The starting design is an 86-residue helical minibinder that lays its first and third helices against a peptidoglycan binding-like domain-containing protein from an unclassified Streptomyces.

Target sequence, possibly a single domain of the protein: MTLSYGDEGPEVEDLQWRLRAAWVYFGPVDGRYGNKVREAVREFQRWRSIQGDPLGVYGPSTRAALEGEQSGN

Starting binder: SLSKAEIIELFKELAKEYAEYLKEERRKASGGGGEPDPEADAIIDSAVDTATNAVVNFIKNAPDDALTHDVLKDVFLANVEAALAQ

This is the structural model for those sequences.
């Protein structure tokens, strides 16, 4: 499931928590994919060299990397 | 690729956001989302400013290939912790 600018909901809220845990996002956790979330996703992609998703778009490649870092299971 | 100047600008913005986050977390830990505490807020702002300056100096003196997100985060957080433990 791809998330991008303008999206809202509990999936975006989960993304905001994950971006904070990855130390790229400290804005509000309000479930709204705004400019700060887009910038945080872009920064995560650049720092982790994520390929396959547009910059600032939380697509399958970015999700796999971010969730993979934070799966302590 | 990010230049040192770009890294510095991005990190300064993130540090400002982190300062606000720390203030919020302190208020939650005190059992209230109630009254602001300007003295506690000022202590956090000062610690973050000190840590941000330390990171900027680190960036300026480090080779480009040593500037990873994890390294910068670790330098920053260590300096925040040291300043708050003051």
């Amino acid at each position: 499931m791809t998330l991008s600018y303008g999206d809202e909901g509990p999936e975006v809220e989960d993304l905001q928590w994950r971006l904070r845990a990855a130390w790229v996002y400290f804005g509000p956790v309000d479930g709204r994919y705004g400019n700060k979330v887009r910038e945080a996703v872009r920064e995560f992609q650049r720092w982790r060299s994520i390929q396959g998703d547009p910059l600032g778009v939380y697509g399958p490649s970015t999700r796999a990397a971010l969730e993979g870092e934070q799966s302590g299971n | 690729s990010l230049s040192k100047a770009e890294i510095i600008e991005l990190f300064k913005e993130l540090a400002k956001e982190y300062a606000e986050y720390l203030k919020e977390e302190r208020r939650k830990a005190s059992g209230g989302g109630g009254e602001p505490d300007p003295e506690a807020d000022a202590i956090i702002d000062s610690a973050v400013d000190t840590a941000t300056n330390a990171v900027v100096n680190f960036i300026k003196n480090a080779p480009d290939d040593a500037l990873t997100h994890d390294v910068l985060k670790d330098v920053f957080l260590a300096n925040v912790e040291a300043a708050l433990a003051q």

Every target–binder complex here is a model, and every binding outcome is a prediction drawn from those models.

The binder covers a largely aromatic patch formed by the target's loop residues Trp23, Val24 and Phe26 and its helical Trp47. From binder helix 1, Phe11, Leu14 and Tyr18 meet Trp23, Ile7 meets Trp47, and Tyr21 meets Phe26. From helix 3, His69, Lys73, Phe76 and Leu77 gather around Trp23, with His69 hydrogen-bonded to its backbone, while Leu72 rests on Trp47. Charged target residues border the patch, among them Arg20, Lys36, Glu43 and Arg46. All replacements are in the binder, and each mutant is built on and compared with the working design, the best so far.

The first mutant, p.Leu2Phe with p.Phe76Tyr, leaves predicted affinity essentially unchanged. In the binder's opening loop, Phe2 lies against target Arg46 and Trp47, as leucine does. On helix 3, Tyr76 keeps the contact with target Trp23. Neither the added ring nor the added hydroxyl finds a new partner, and the start remains the working design.

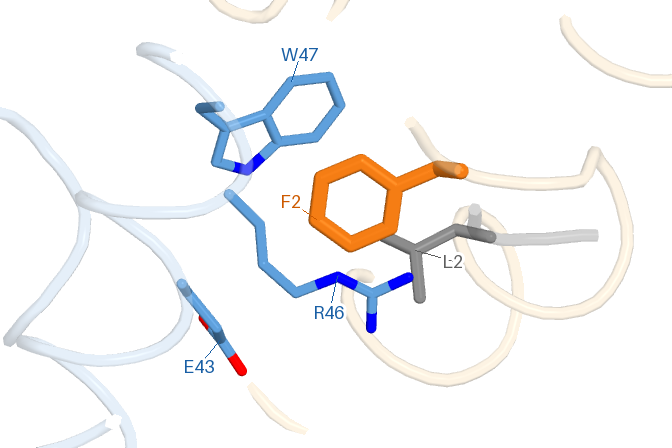
The p.Leu2Phe replacement, with the old side chain in gray, the new one in orange, and target Glu43, Arg46 and Trp47 in blue. The close-ups each come from a single predicted structure, whose polar contacts are dashed; some don't hold up in repeat predictions, and the text doesn't count them.

Combining p.Ile7Lys with p.Tyr21Phe is expected to enhance affinity. Both positions are on helix 1. Lys7 retains isoleucine's contact with target Trp47, plausibly because its methylene chain can lie along an indole ring while its charge stays solvated. Phe21 stays on target Phe26 but, in this model, lacks tyrosine's contact with Arg20. No added contact accounts for the gain, and the credit cannot be divided. Both replacements enter the working design.

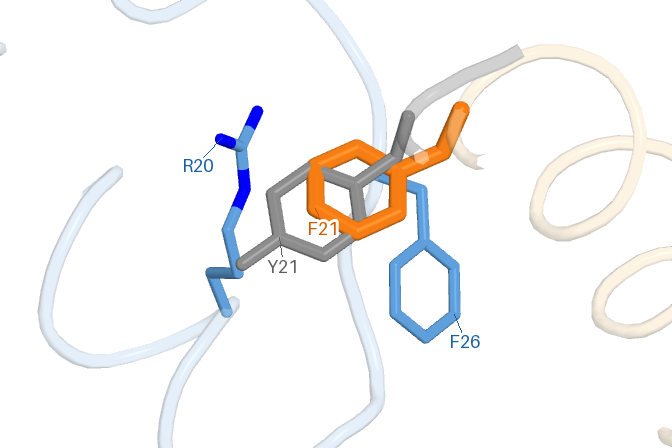
The p.Tyr21Phe replacement beside target Arg20 and Phe26.

With p.Leu2Lys and p.Phe21Tyr, predicted affinity falls. Lys2 still meets target Arg46 and adds a hydrogen bond to its backbone, but it gives up leucine's contact with Trp47. Tyr21 touches target Phe26 just as phenylalanine does. Reduced nonpolar cover on Trp47 may be the cost, although the restored hydroxyl could also contribute. Neither replacement is kept.

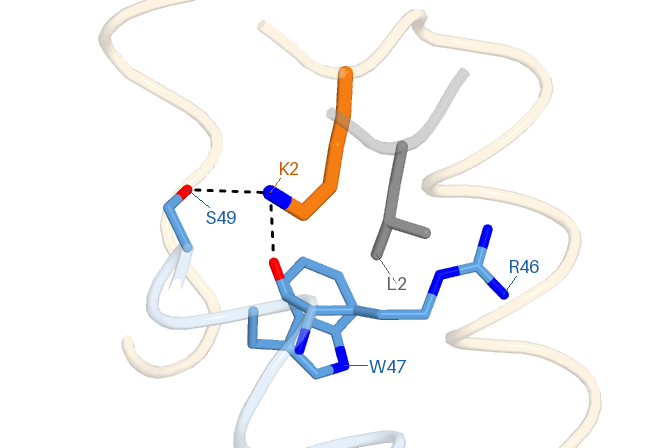
The p.Leu2Lys replacement near target Arg46, Trp47 and Ser49.

The helix 3 pair p.Lys73Gly and p.Leu77Tyr is strongly disfavored by the calculation. In the working design, both original side chains lean on target Trp23. The mutant cannot be placed reliably on the target, so its contacts are unknown. Glycine removes a side chain and tends to destabilize helices, and tyrosine needs more room than leucine, so either could disturb the enclosure around Trp23.

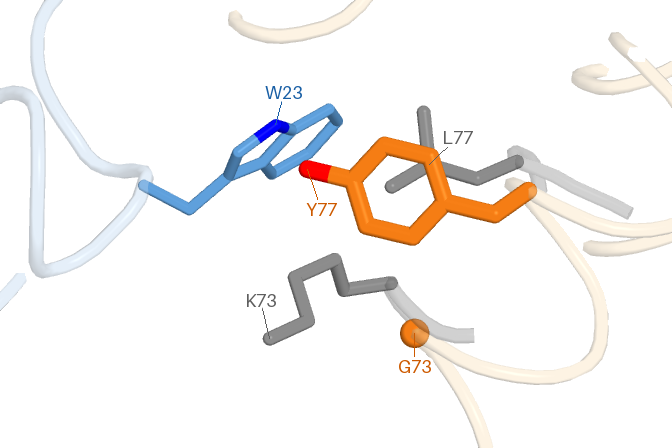
The p.Leu77Tyr and p.Lys73Gly replacements beside target Trp23, with the mutant superposed on the working design's pose.

Introducing p.Leu14Met and p.Glu17Asp is expected to reduce affinity. In the working design, Leu14 on helix 1 contacts target Trp23, Val24 and Glu43. Methionine keeps the first two and exchanges Glu43 for Phe26. Asp17 preserves glutamate's salt bridge to target Lys36 and no longer sits close to the like charge of Glu39. These contacts do not obviously explain the decline, though ordering a flexible methionine may carry a cost. The working design stands.

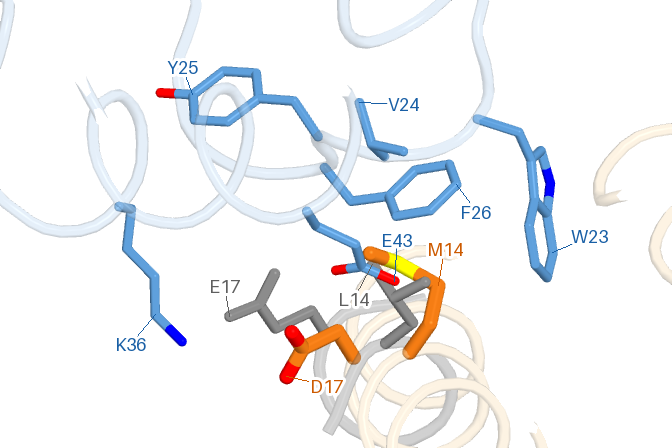
The p.Leu14Met and p.Glu17Asp replacements with target Trp23, Val24, Phe26, Lys36 and Glu43.

When p.Leu14Met is paired with p.Phe21His, predicted affinity falls sharply. Met14 again shifts from target Glu43 to Phe26, and His21 keeps phenylalanine's contact with Phe26 using a smaller, more polar ring. Elsewhere, binder His69 loses its hydrogen bond to the target Trp23 backbone. Methionine is common to this mutant and the preceding one, which casts suspicion on it without isolating its effect.

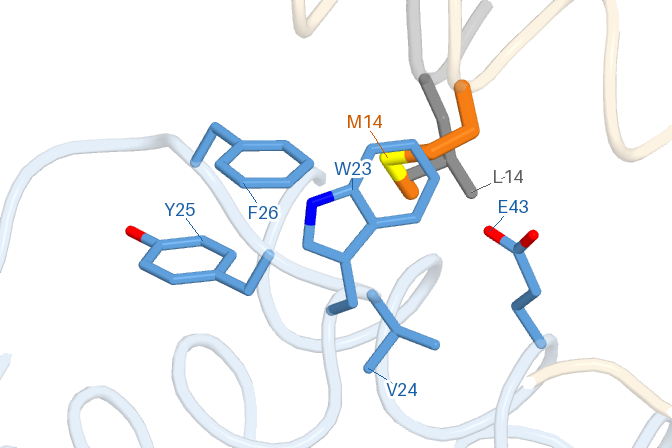
The p.Leu14Met replacement among target Trp23, Val24, Phe26 and Glu43.

The calculation is roughly indifferent to p.Leu14Ile with p.Phe21Asn. Ile14 makes the same exchange of target Glu43 for Phe26, and Asn21 still reaches Phe26. The hydrogen bond from binder His69 disappears here too, so its loss alone is unlikely to explain the preceding steep drop. Position 21 apparently can do without an aromatic ring, at least alongside Ile14. The working design is unchanged.

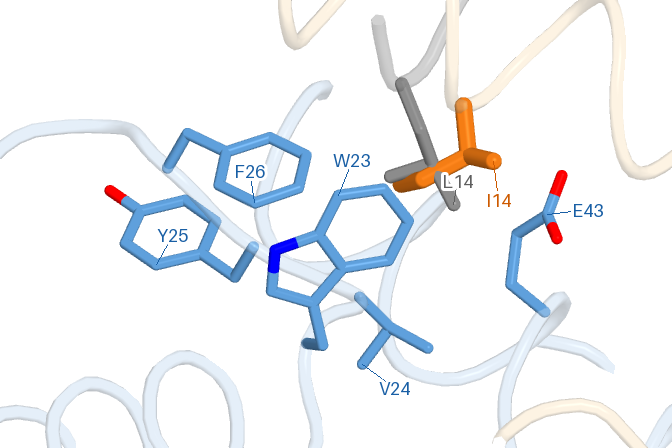
The p.Leu14Ile replacement among target Trp23, Val24, Phe26 and Glu43.

A mutant carrying p.Leu10Lys and p.His69Val is expected to reduce affinity greatly. Beforehand, Leu10 on helix 1 rests against target Glu43, while His69 touches target Trp23 and Trp47 and bonds to the Trp23 backbone. Afterward, the modeling yields no trustworthy arrangement of the complex. Valine's side chain cannot form that bond, and lysine brings charge to a nonpolar position, but which matters more is unresolved.

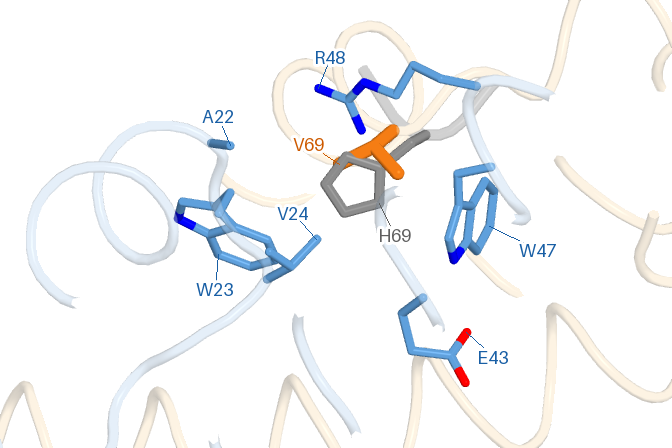
The p.His69Val replacement with target Trp23, Val24, Trp47 and Arg48.

With p.Leu14Arg and p.Glu17Ser, predicted affinity rises. Arg14 keeps leucine's contacts with target Trp23 and Val24, reaches Phe26, hydrogen-bonds to the Val24 backbone and forms a salt bridge with Glu43. Its long stem and charged tip seem suited to this boundary between nonpolar and acidic surface. Ser17 only grazes target Phe26, giving up the salt bridge to Lys36 but also ending the close approach to Glu39. Binder His69 switches its hydrogen bond from target Trp23 to Arg48. Either replacement could drive the gain, and both are carried forward.

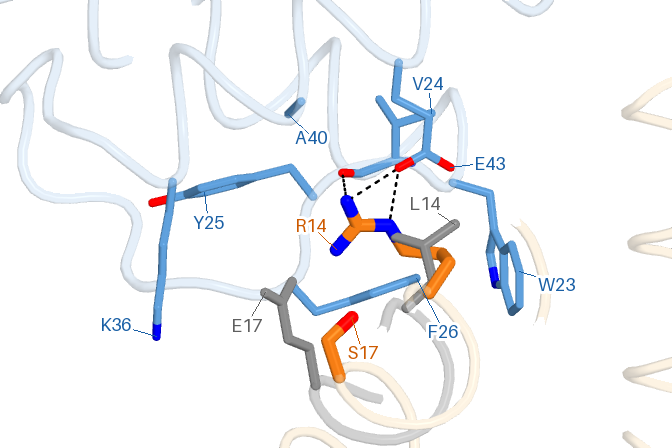
The p.Leu14Arg and p.Glu17Ser replacements with target Trp23, Val24, Phe26, Lys36 and Glu43.

The combination of p.Lys7Leu and p.Arg14Glu is heavily disfavored by the calculation. Leu7 remains on target Trp47. Glu14 contacts and hydrogen-bonds to Trp47, but it abandons arginine's hold on the target loop and puts a negative charge beside Glu43. Binder Glu13 now lies near Glu43 as well, and binder Glu6 loses a salt bridge to target Arg46. Packing elsewhere is both gained and lost. Repulsion around Glu43 is a likely contributor, and the mutant is set aside.

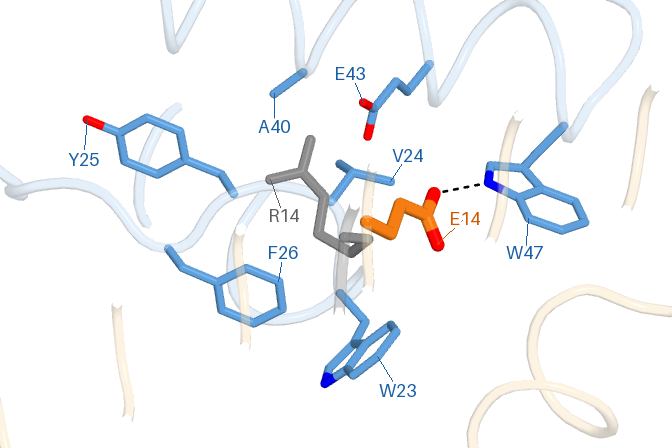
The p.Arg14Glu replacement with target Trp23, Val24, Phe26, Glu43 and Trp47.

Together, p.Ser17Ala and p.Leu77Glu lower predicted affinity. Position 17 skims target Phe26 with either side chain, and position 77 makes only glancing contact with target Trp23 in both models, so the contacts say little. An acid at the edge of an aromatic patch may be less suitable than leucine. Ser17 and Leu77 stay.

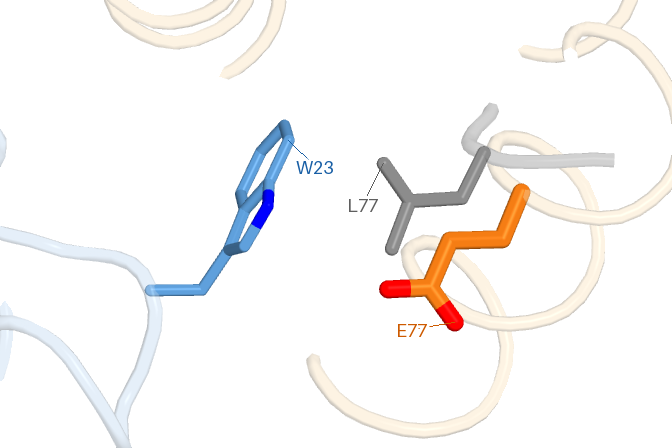
The p.Leu77Glu replacement beside target Trp23.

The mutant with p.Glu13Lys and p.Arg14Leu is favored by the calculation. On helix 1, Glu13 has no consistent target partner, whereas Lys13 brushes target Glu43. Restoring Leu14 sacrifices arginine's salt bridge and hydrogen bond for simple packing against target Trp23, Val24 and Glu43. Around it, binder Leu10 gains contact with Glu43, binder Phe11 reaches target Trp47, and binder His69 returns its hydrogen bond from target Arg48 to the Trp23 backbone. One reading is that position 13 now supplies positive charge near the acid while leucine permits a closer fit, though neither effect is isolated. This becomes the working design.

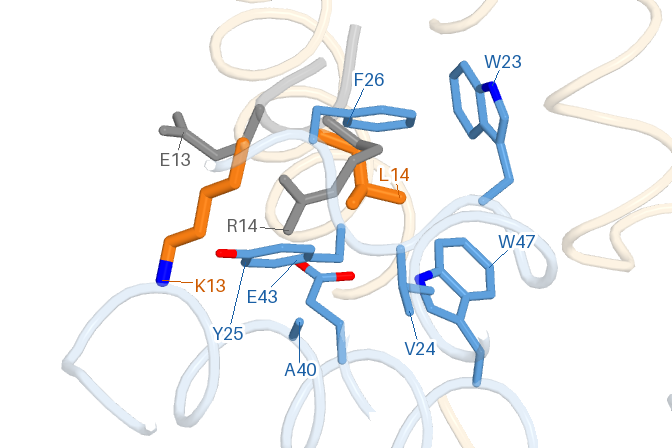
The p.Arg14Leu and p.Glu13Lys replacements with target Trp23, Val24, Glu43 and Trp47.

Pairing p.Leu14Ile with p.Phe21Tyr is expected to reduce affinity. Ile14 again trades target Glu43 for Phe26, and binder Phe11 slips off target Trp47. Tyr21 contacts target Arg20 and Phe26, as Phe21 now does in the working design. Isoleucine's branching near the backbone may alter the fit, but it is tolerated alongside Asn21. Tyr21 is once more on the less favored side of a comparison, though never tested alone.

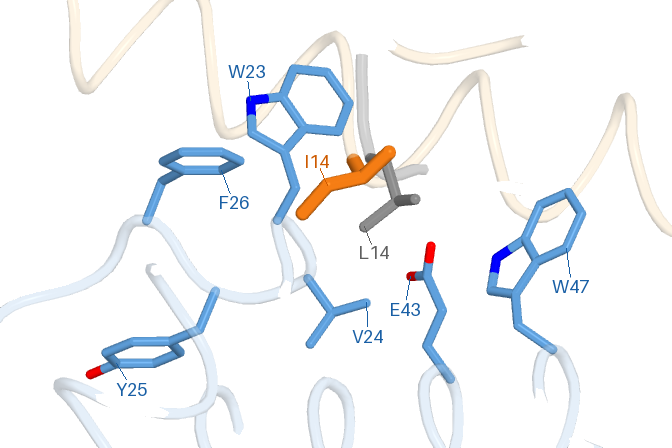
The p.Leu14Ile replacement with target Trp23, Val24, Phe26, Glu43 and Trp47.

For p.His69Phe with p.Leu77Trp, predicted affinity falls. Phe69 keeps histidine's contacts with target Trp23 and Trp47 but has no polar ring atom to bond to the backbone. Trp77, despite its size, fails to hold leucine's contact with Trp23. Extra aromatic bulk on helix 3 seems a poor substitute for those interactions, and neither replacement is retained.

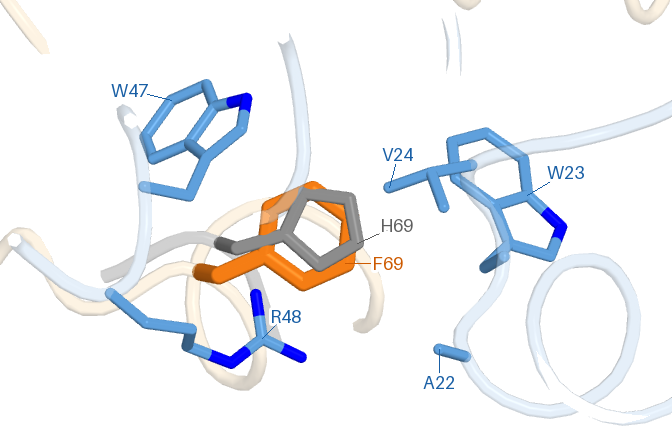
The p.His69Phe replacement with target Trp23, Val24, Trp47 and Arg48.

Making p.Lys7Gln and p.Phe76Asn brings a large drop in predicted affinity. Gln7 still meets target Trp47 and Asn76 still meets target Trp23, while binder Phe11 loses Trp47. The partners of the replaced residues persist, but the chemistry differs: a small amide offers tryptophan much less nonpolar surface than a phenyl ring, and glutamine lacks lysine's charge. Either difference could contribute.

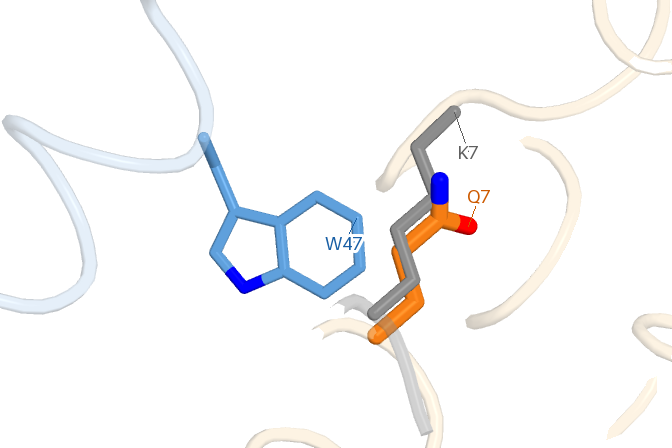
The p.Lys7Gln replacement beside target Trp47.

The helix 1 pair p.Glu6Tyr and p.Leu10Ile is strongly disfavored by the calculation. Tyr6 lies against target Arg46 and hydrogen-bonds to it and to Glu43, in place of glutamate's salt bridge to Arg46. Whereas Leu10 spans target Glu43, Arg46 and Trp47, Ile10 reaches only Glu43. Binder Phe11 also leaves Trp47, and binder Leu14 shifts from Glu43 to target Phe26. The new hydrogen bonds apparently do not make up for the lost charge pair and thinner cover on Trp47.

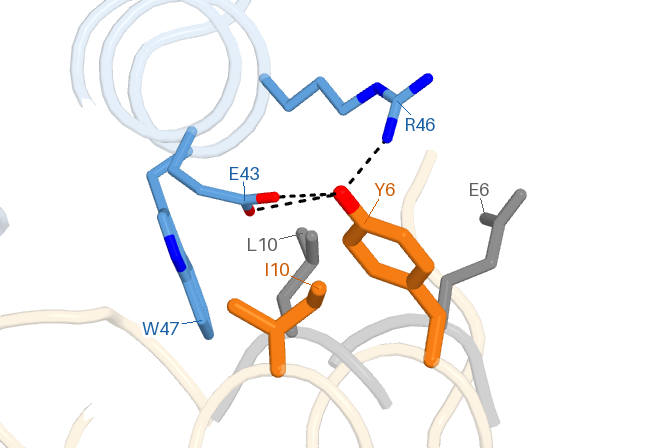
The p.Leu10Ile and p.Glu6Tyr replacements with target Glu43, Arg46 and Trp47.

With p.Leu10Asn and p.Ser17Leu, predicted affinity falls steeply. Asn10 retains target Trp47 but loses Glu43 and Arg46, and Leu17 has no more purchase on target Phe26 than serine. Binder Glu6 loses its salt bridge to Arg46, and binder Leu14 comes away from target Trp23 and Glu43. This pattern suggests that Leu10 helps seat the neighboring stretch of helix 1.

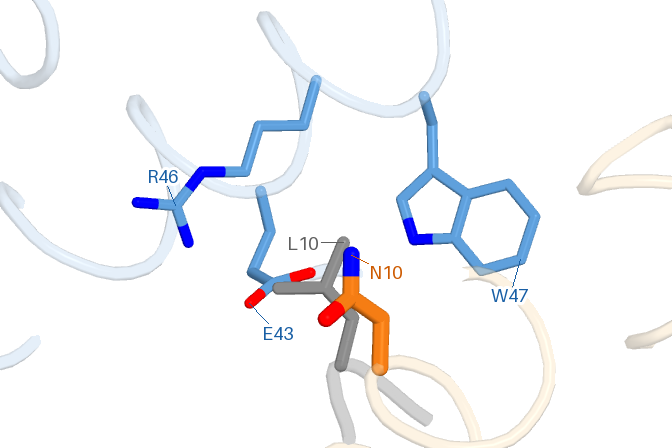
The p.Leu10Asn replacement with target Glu43, Arg46 and Trp47.

Introducing p.Leu10Tyr and p.Leu14Tyr is expected to reduce affinity substantially. Tyr10 keeps target Glu43 and Trp47 and hydrogen-bonds to the Trp23 backbone, but loses Arg46. Tyr14 touches only Glu43, leaving target Trp23 and Val24. Binder Lys13 gains a salt bridge with target Glu39, which does not rescue the mutant. The two rings probably fit poorly in the space the leucines occupy, and the working design is retained.

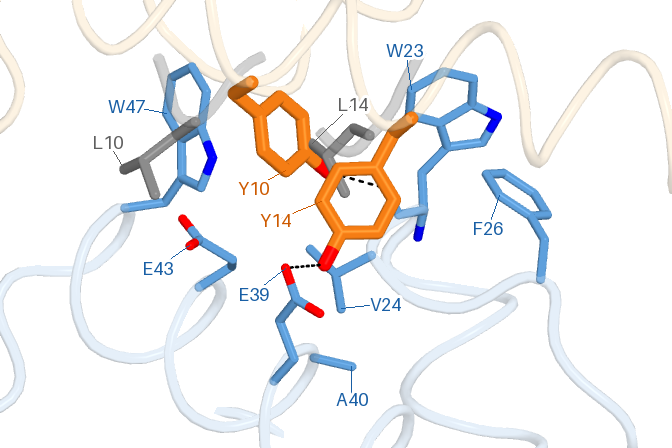
The p.Leu14Tyr and p.Leu10Tyr replacements with target Trp23, Val24, Glu39, Glu43 and Trp47.

The best design overall is the working design reached with p.Glu13Lys and p.Arg14Leu. Relative to the start it carries p.Ile7Lys, p.Glu13Lys, p.Glu17Ser and p.Tyr21Phe, with position 14 back at leucine. Its interface is modeled with confidence, and its predicted affinity is far above that of the starting design.

Final binder: SLSKAEKIELFKKLAKSYAEFLKEERRKASGGGGEPDPEADAIIDSAVDTATNAVVNFIKNAPDDALTHDVLKDVFLANVEAALAQ

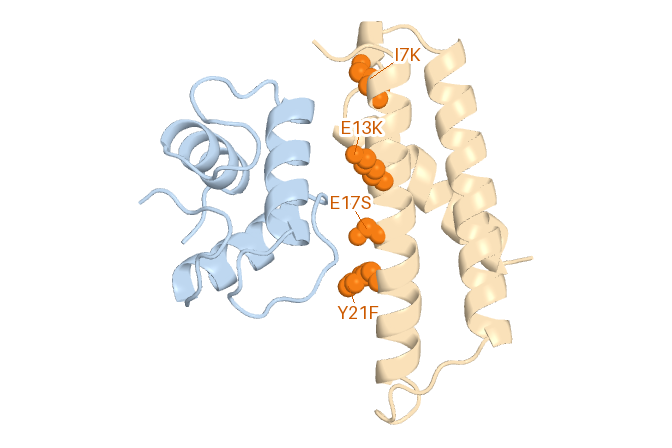
The whole final complex, with the target in pale blue, the binder in pale orange, and side chains that differ from the start as orange spheres.

Against this target, the predictions favor a binder that closely covers Trp23 and Trp47 and complements the charges around them. Since the replacements come in pairs, preferences at single positions are inferences. On the binder, the core is Leu10, Phe11, Leu14 and Tyr18 from helix 1, with His69, Leu72, Lys73, Phe76 and Leu77 from helix 3, although Phe11, Tyr18 and Leu72 are never varied. Leucine looks especially important at position 10, where every mutant that replaces it fares far worse. Position 14 suits leucine, with arginine a workable alternative that pairs with target Glu43. Histidine at 69 offers both a ring and a hydrogen bond, and position 76 accepts phenylalanine or tyrosine.

At the rim, the calculation favors a hydrophobic binder residue at 2, Glu6 opposite target Arg46, Lys7 along target Trp47, Lys13 near target Glu43, serine at 17, and Phe21 against target Phe26. It argues against acids facing target Glu43, methionine or tyrosine at binder position 14, glycine at 73, a small polar residue at 76, and acidic or bulky aromatic side chains at 77. Added hydrogen bonds generally fail to raise predicted affinity when they come at the expense of packing on the two target tryptophans.